# Editing a minibinder against a RelE/StbE family toxin

The target was a type II toxin-antitoxin mRNA interferase of the RelE/StbE family, from the Parcubacteria group, and the sequence used may be just one domain of it.

Target sequence: MKIFQSNKFERSLKKLPRHTIEKAIERIFLFEQNPFDRRLDTHKLHGKLKNLWSFSVIDRIRVLFEFDKSDVILLDIGDHDLYR

Starting binder, 85 residues: NSEERQFDLMVEAFILRLRLRRVAASMREAVALIEGYKSGRIVAPNWREKMARERDVLEEGPEEYARLEAEYERVLRELAEARAQ

The two are predicted to dock like this:
Amino acid sequence: MKIFQSNKFERSLKKLPRHTIEKAIERIFLFEQNPFDRRLDTHKLHGKLKNLWSFSVIDRIRVLFEFDKSDVILLDIGDHDLYR
Amino acid sequence: NSEERQFDLMVEAFILRLRLRRVAASMREAVALIEGYKSGRIVAPNWREKMARERDVLEEGPEEYARLEAEYERVLRELAEARAQ
């Protein structure tokens, strides 16, 4: 499984507080090991985002991603309420 | 301060590594698409135009990869130097 990211993800990551960025990098390494590790709370989104997925970083911060065959594209990171 | 600089360098190294993966993947995909169009395995309207766009990826990709790789190596060297202080 290879992980790629969008330019949007990069911009959003850099805007976060330091401790949140550190946690995000840690959670991305965990995701590489097992995308469905219980700590990540990985789930598929519904509604207008129904082909997208998210996993938890810390507090309300989640990573938005999609599967591309067996690979993953990180699309954005931020407050979960924006991805309902 | 030195801790803030080390953190910024670590974040940049993480981003550059993912960017390198993306450029490499785009070139591999371009090779596969060009081969598919030339062999007739992939059928599409305007396949010559589509193939030309993939050839642009292959023309530009190696220089971009080399640029990112040099930046990644520079960032890693600076991080190692900052940690040794």

The site combined a strand near the target's N-terminus (I3, F4, Q5) with the helices that follow it. There the target offered hydrophobic side chains, including L13, I21, I25 and I28, among charged ones such as E10, K14, R18, E22 and E32. The binder lay across this surface with its first helix.

All structures and changes in binding described here were computed, and none was measured. Each variant was made from the best design so far, called the parent sequence, and compared with it.

## 1. V43K

With V43K introduced, what we saw was steady predicted binding. Binder position 43 sat in a loop, where neither valine nor lysine made lasting contact with the target, so the added charge had no evident partner. The parent sequence stayed as it was.

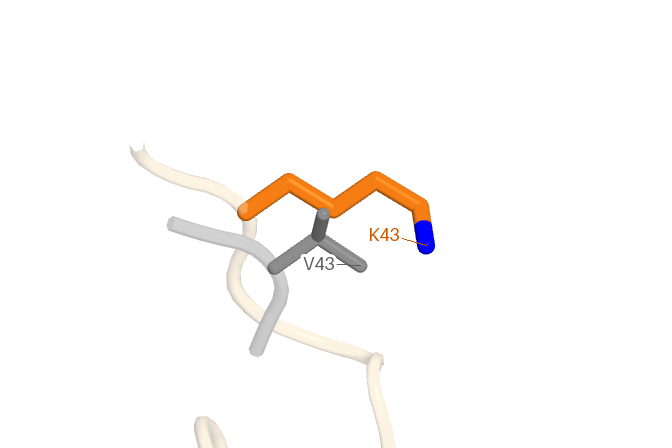
V43K, with no target residue near enough to draw; close-ups show the old side chain in gray, the new one in orange and target residues in blue. Only one of the repeated predictions is pictured each time, with dashes for its possible hydrogen bonds; the discussion ignores those that don't recur across predictions.

## 2. F7L

Our model estimated that F7L greatly boosted binding. Near the start of the first helix, the binder's F7 had rested against target R18, I21 and E22. The smaller leucine kept R18 and I21 but let go of E22, and the binder shifted on the target.

In the new pose, binder E3 formed a salt bridge with target R18, binder Q6 hydrogen bonded to the same arginine, and binder M10 settled against target E22. In exchange, binder E12 and I15 lost their hold on target K14, and binder L18 left target Q5. The gain may therefore have come from reseating the helix more than from the leucine's own contacts. F7L was carried forward.

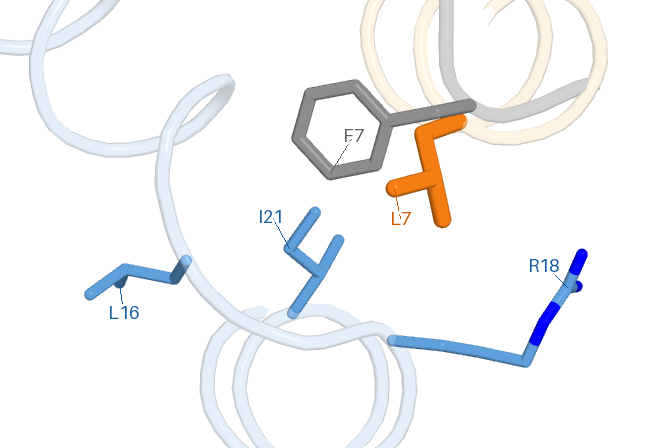
F7L beside target L16, R18 and I21, with the old binder overlaid on the new pose.

## 3. R21N/A32E/E60K

Following R21N/A32E/E60K, the binder was predicted to bind more strongly. Its R21, in the first helix, had lain against target F29 and E32 and formed a salt bridge with the latter. The shorter, neutral asparagine lost F29 but stayed against E32 and hydrogen bonded to it.

Binder positions 32, in the first helix, and 60, in the second, had no persistent target contact before or after. Trading a salt bridge for a hydrogen bond is no obvious gain, so the contacts did not explain the result, and no single edit could take the credit. All three entered the parent sequence.

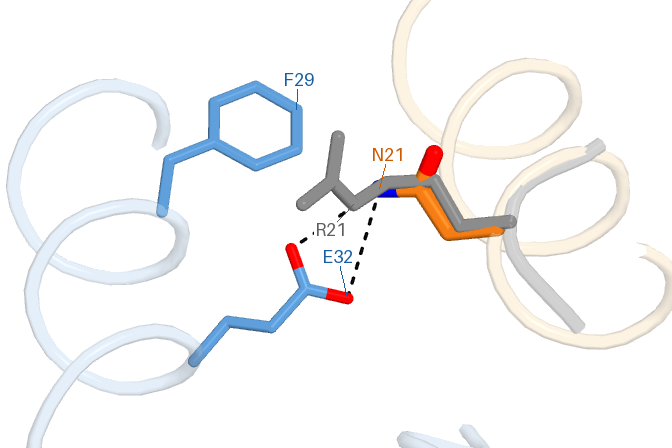
R21N with target F29 and E32.

## 4. L18V

L18V was expected to weaken binding severely. The binder's L18, midway along the first helix, had nestled against I3 on the target's strand. With valine there, the model could not place the binder reliably. Valine is shorter, branches close to the backbone and is less comfortable in a helix, so lost reach or a less stable helix could have been responsible. The parent sequence kept L18.

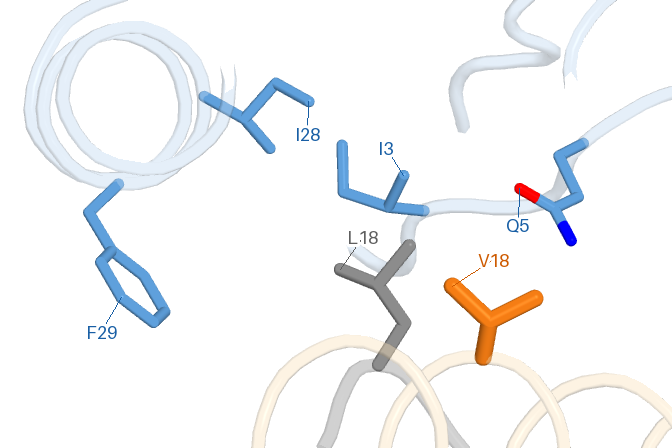
L18V with target I3, Q5, I28 and F29.

## 5. M10I

When M10I was introduced, predicted binding held about level. The binder's methionine had leaned on target E22, whereas isoleucine only grazed target R18, E22 and I25. That looser fit carried no clear cost, suggesting that the methionine's contact contributed little. The edit was not kept.

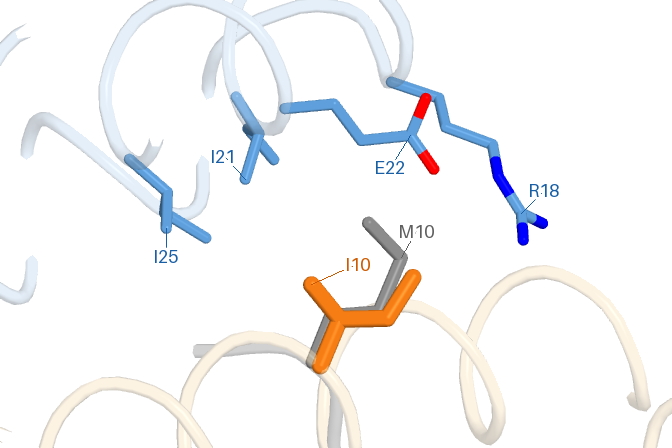
M10I with target R18, I21, E22 and I25.

## 6. F14L/R22T/S26L

Our model estimated that F14L/R22T/S26L diminished binding. All three edits were in the first helix. The binder's F14 had spread across a hydrophobic patch of target F9, L13, I25, I28 and F29, of which leucine reached only I25 and I28.

Binder R22 had run along target K2, I3 and F4, hydrogen bonding to Q5 and to the backbone of I3. Threonine retained the backbone bond and the contacts with K2 and F4, but lost Q5. Binder L26 sat more firmly against target K2 than serine had. Elsewhere, binder M10 met target I25, and binder R17 formed a salt bridge with target E32.

Those gains may have been too small to offset the reduced coverage at positions 14 and 22, although the edits could not be judged separately. None was carried forward.

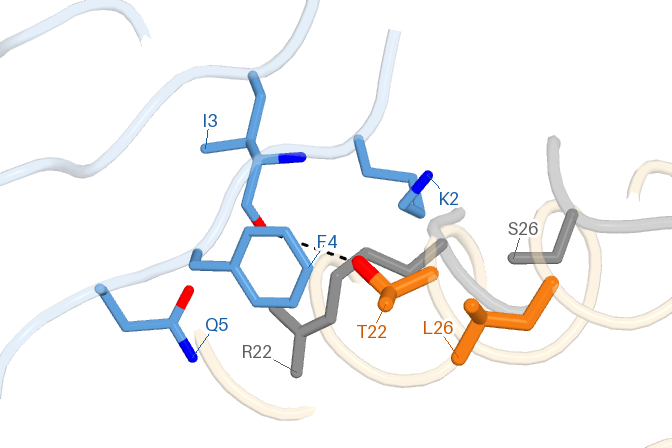
R22T and S26L with target K2, I3, F4 and Q5.

## 7. D8S

Following D8S, the binder was predicted to bind about as strongly as before. Its D8, in the first helix, had only brushed target K14, and serine made no lasting contact. The opposite charges had apparently been too loosely paired to matter. The parent sequence was unchanged.

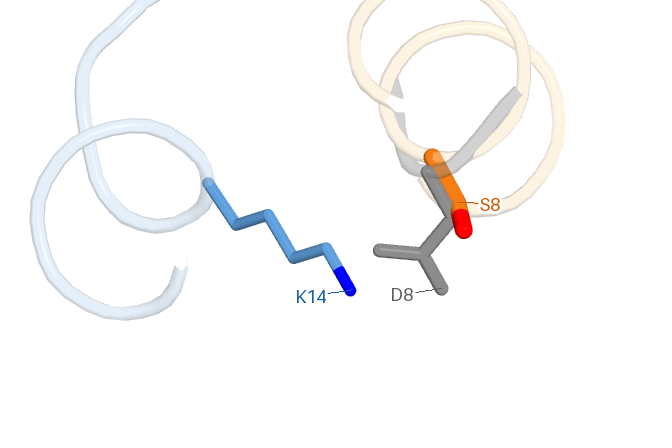
D8S with target K14.

## 8. I15H

I15H was expected to weaken binding. The binder's I15, in the first helix, had lain against target Q5 and E10. Both have polar tips, but their carbon stems can support a hydrophobic neighbor. The more polar histidine held on to neither.

The pose also moved. Binder L7 gained target E22 and binder M10 gained I25 and E26, while binder E3 and Q6 lost their bonds to target R18 and binder V11 left L13. Isoleucine may thus have helped seat the whole helix, and it stayed in the parent sequence.

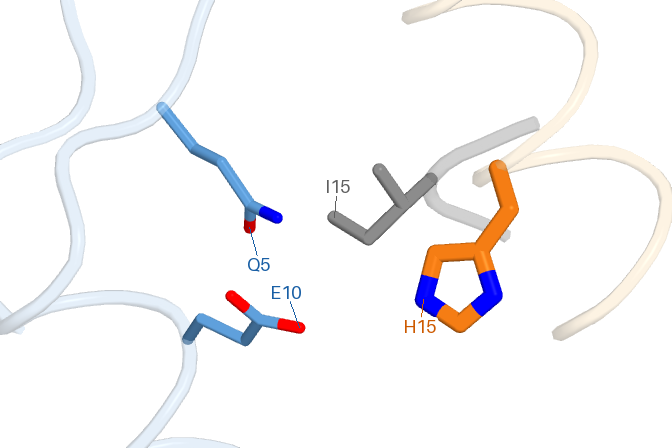
I15H with target Q5 and E10.

## 9. I15L/L18V/R22L

Introducing I15L/L18V/R22L gave much looser predicted binding. Binder L15 only skimmed target Q5 and E10, and binder V18 touched F4 and Q5 in place of I3. Leucine at binder position 22 has no polar group in its side chain. It lost the arginine's hydrogen bonds to the target strand and kept just a glancing contact with F4.

As the binder shifted, its L7 reached target E22, its F14 reached L74, and its R17 paired with E32. Binder E3 and Q6 released target R18, and binder M10 left E22. L18V had already been very costly alone, so the drop could not be pinned on the other two edits. All three were set aside.

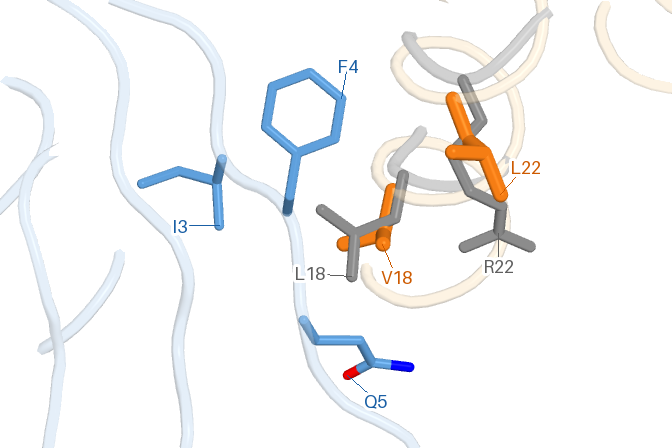
R22L and L18V near target I3, F4 and Q5, with the old binder overlaid on the new pose.

## 10. L18K

Our model estimated that L18K sharply diminished binding. The binder's leucine had contacted target I3, but the lysine variant yielded no trustworthy arrangement of the complex. Lysine has the length that valine lacked and suits a helix well, yet it would bring a charge next to a hydrophobic residue, which probably made it a poor fit. L18 was retained.

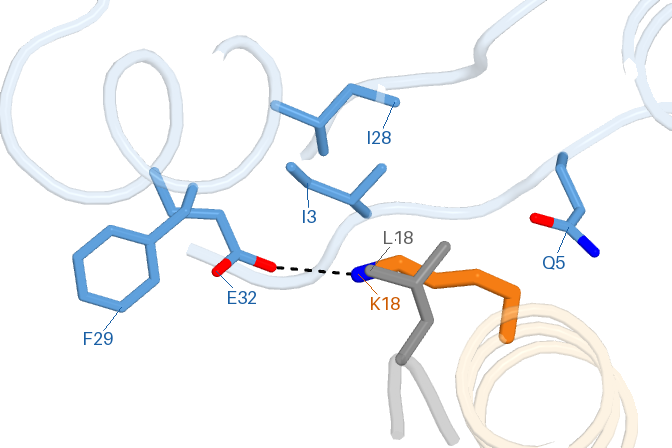
L18K with target I3, Q5, I28, F29 and E32.

## 11. L18Y

Following L18Y, the binder was predicted to bind far more weakly. Again the leucine's contact with target I3 gave way to an uncertain placement, leaving no new contacts to interpret. Tyrosine's large ring and hydroxyl may have been hard to accommodate. Together with valine and lysine, it suggested that this spot needed both leucine's shape and its nonpolar character. The parent sequence stood.

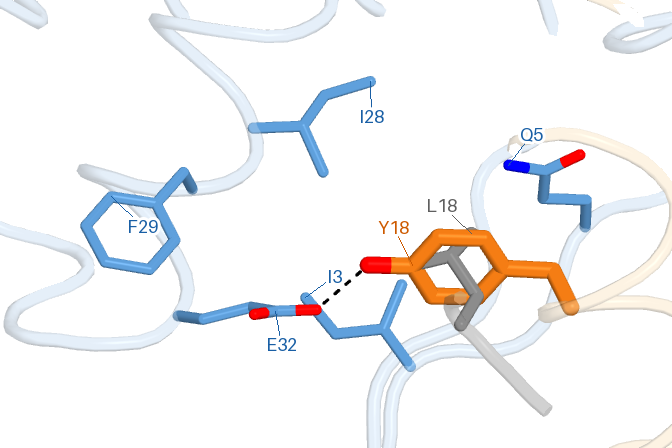
L18Y with target I3, Q5, I28, F29 and E32.

## 12. I15N

I15N was expected to reduce binding. Asparagine could in principle hydrogen bond to target Q5 or E10, but it lost the contact that the binder's isoleucine had made with both.

The binder moved much as it had with histidine, bringing its L7 to target E22 and its M10 to I25 and E26. Binder Q6 lost its bond to target R18, and binder V11 came away from L13 and K14. Similar results from two differently shaped polar residues pointed to a need for nonpolar bulk at position 15. The edit was dropped.

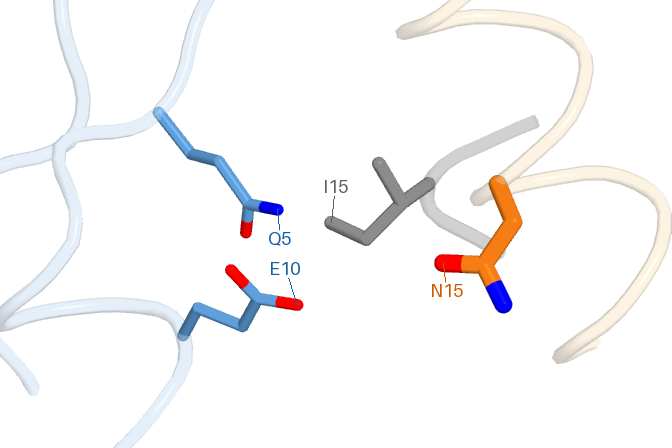
I15N with target Q5 and E10.

## 13. M10Y/I15R/R22W

With M10Y/I15R/R22W, what we saw was far looser predicted binding. In the parent sequence, binder M10 had touched target E22, I15 had met Q5 and E10, and R22 had bonded to the strand. The variant had no dependable pose. Three larger side chains on the binding face may have crowded it, while also removing the isoleucine and arginine contacts, but their separate effects were unknown. None was kept.

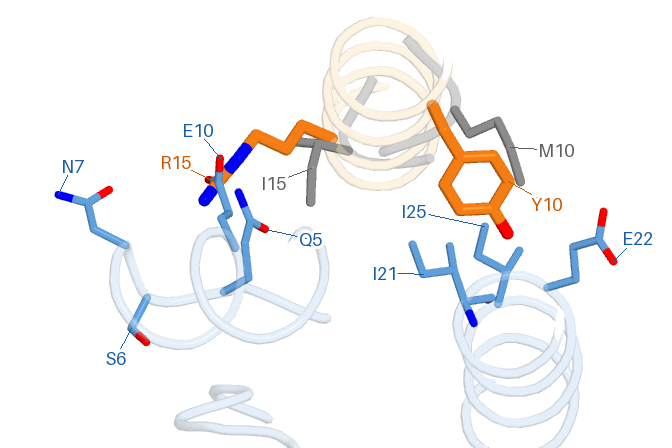
M10Y and I15R near target Q5, S6, N7, E10, I21, E22 and I25, with the variant overlaid on the earlier design's pose.

## 14. L7F

Our model estimated that L7F boosted binding. The restored phenylalanine kept the leucine's contacts with target R18 and I21 and extended to E22 again. The pose shifted, giving salt bridges from binder R17 to target E32 and from binder R19 to target E10, and returning binder L18 to target Q5. Binder E3 and Q6 gave up target R18, and binder M10 left E22.

This reversed the edit of variant 2, yet both steps were predicted gains. The difference was that the parent sequence now carried R21N/A32E/E60K, which suggests that the better residue at position 7 depended on the rest of the binder and how it sat. L7F was carried forward.

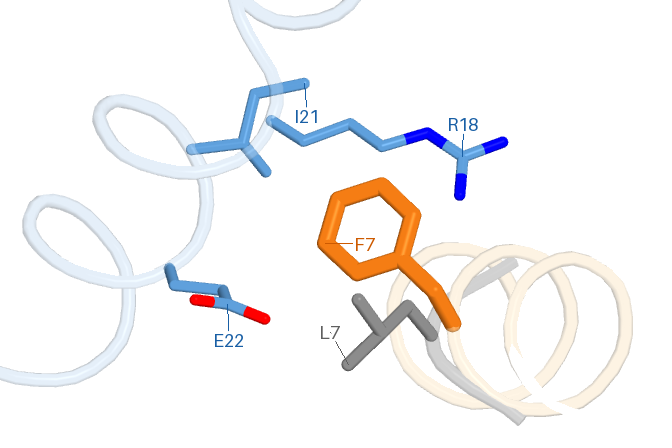
L7F beside target R18, I21 and E22, with the old binder overlaid on the new pose.

## 15. D8E

Following D8E, the binder was predicted to bind about as well as before. Its D8 had no stable target contact in this pose, and the longer glutamate found none either. As with serine earlier, position 8 seemed to matter little. The parent sequence kept D8.

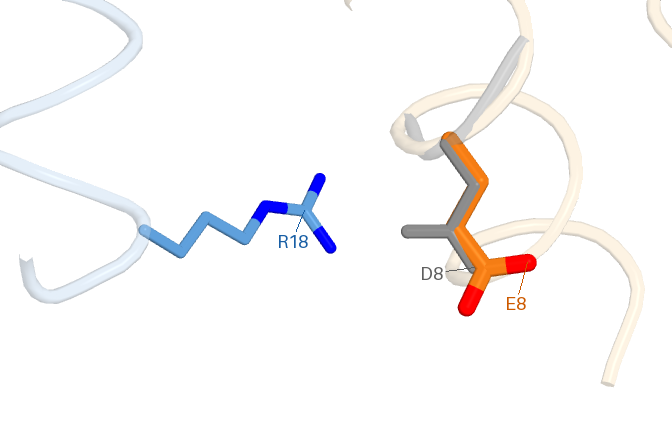
D8E with target R18.

## 16. E63A

E63A was expected to leave binding essentially as it was. Position 63 lay in the binder's second helix, and neither glutamate nor alanine engaged the target, consistent with the charge being dispensable there. The edit was not adopted.

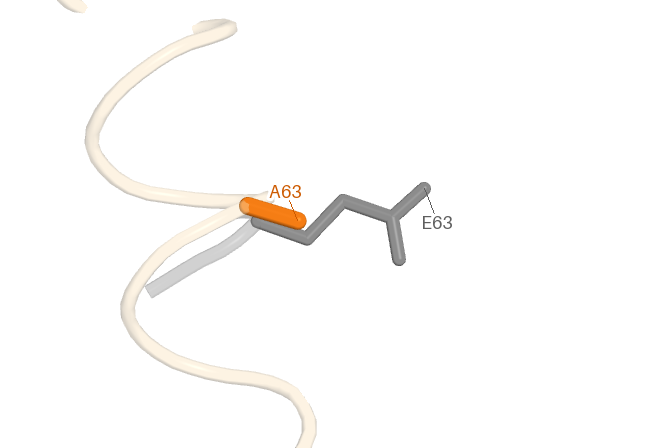
E63A, with no target residue near enough to draw.

## The final design

The best design overall was variant 14: NSEERQFDLMVEAFILRLRLNRVAASMREAVELIEGYKSGRIVAPNWREKMARERDVLEKGPEEYARLEAEYERVLRELAEARAQ

It differed from the start only by R21N/A32E/E60K, since position 7 had returned to phenylalanine. Its predicted binding was far better than the starting binder's, and its interface was modelled with confidence.

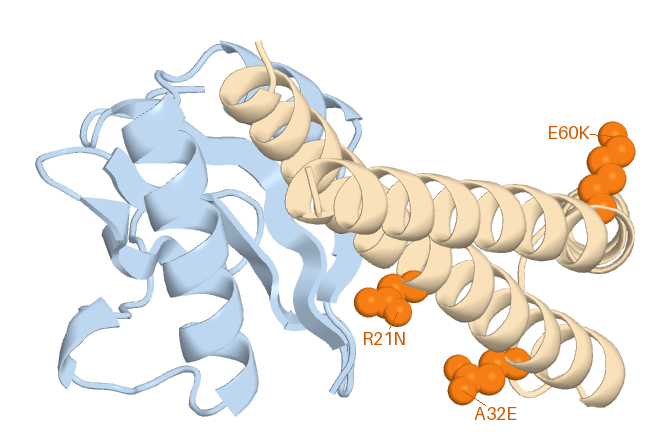
The whole final complex, with the target in pale blue, the binder in pale orange and the side chains that differ from the start as orange spheres.

## What this target wants

The predictions favor a helix with a hydrophobic core running through binder positions 14, 15 and 18. Leucine at 18, against target I3 and Q5, had the clearest support, and isoleucine at 15, against target E10, outperformed both polar residues tried alone. F14 covered target L13, I25 and I28, though it was only replaced alongside other edits. Position 7, by target R18 and I21, suited a sizeable hydrophobic residue, with phenylalanine preferred in the final context.

Around that core, the models favor polar side chains matched to the target's strand and charges. In the final design, binder N21 and R22 hydrogen bonded to the backbone of target I3 and Q5, respectively. R22 also bonded to target N7 and, like binder A25, lay against F4. Salt bridges joined binder R17 to target E32, binder R19 and R22 to target E10, binder R28 to target D71, and binder E32 to target K69. These pairings were not tested individually, and binder R19 also sat near the like charge of target K14.

The predictions argue against shorter, charged or aromatic replacements for binder L18 and against polar residues at 15. They also counsel caution with R22, since every combination that replaced it fared worse. The single edits at binder positions 8, 10, 43 and 63 made little predicted difference.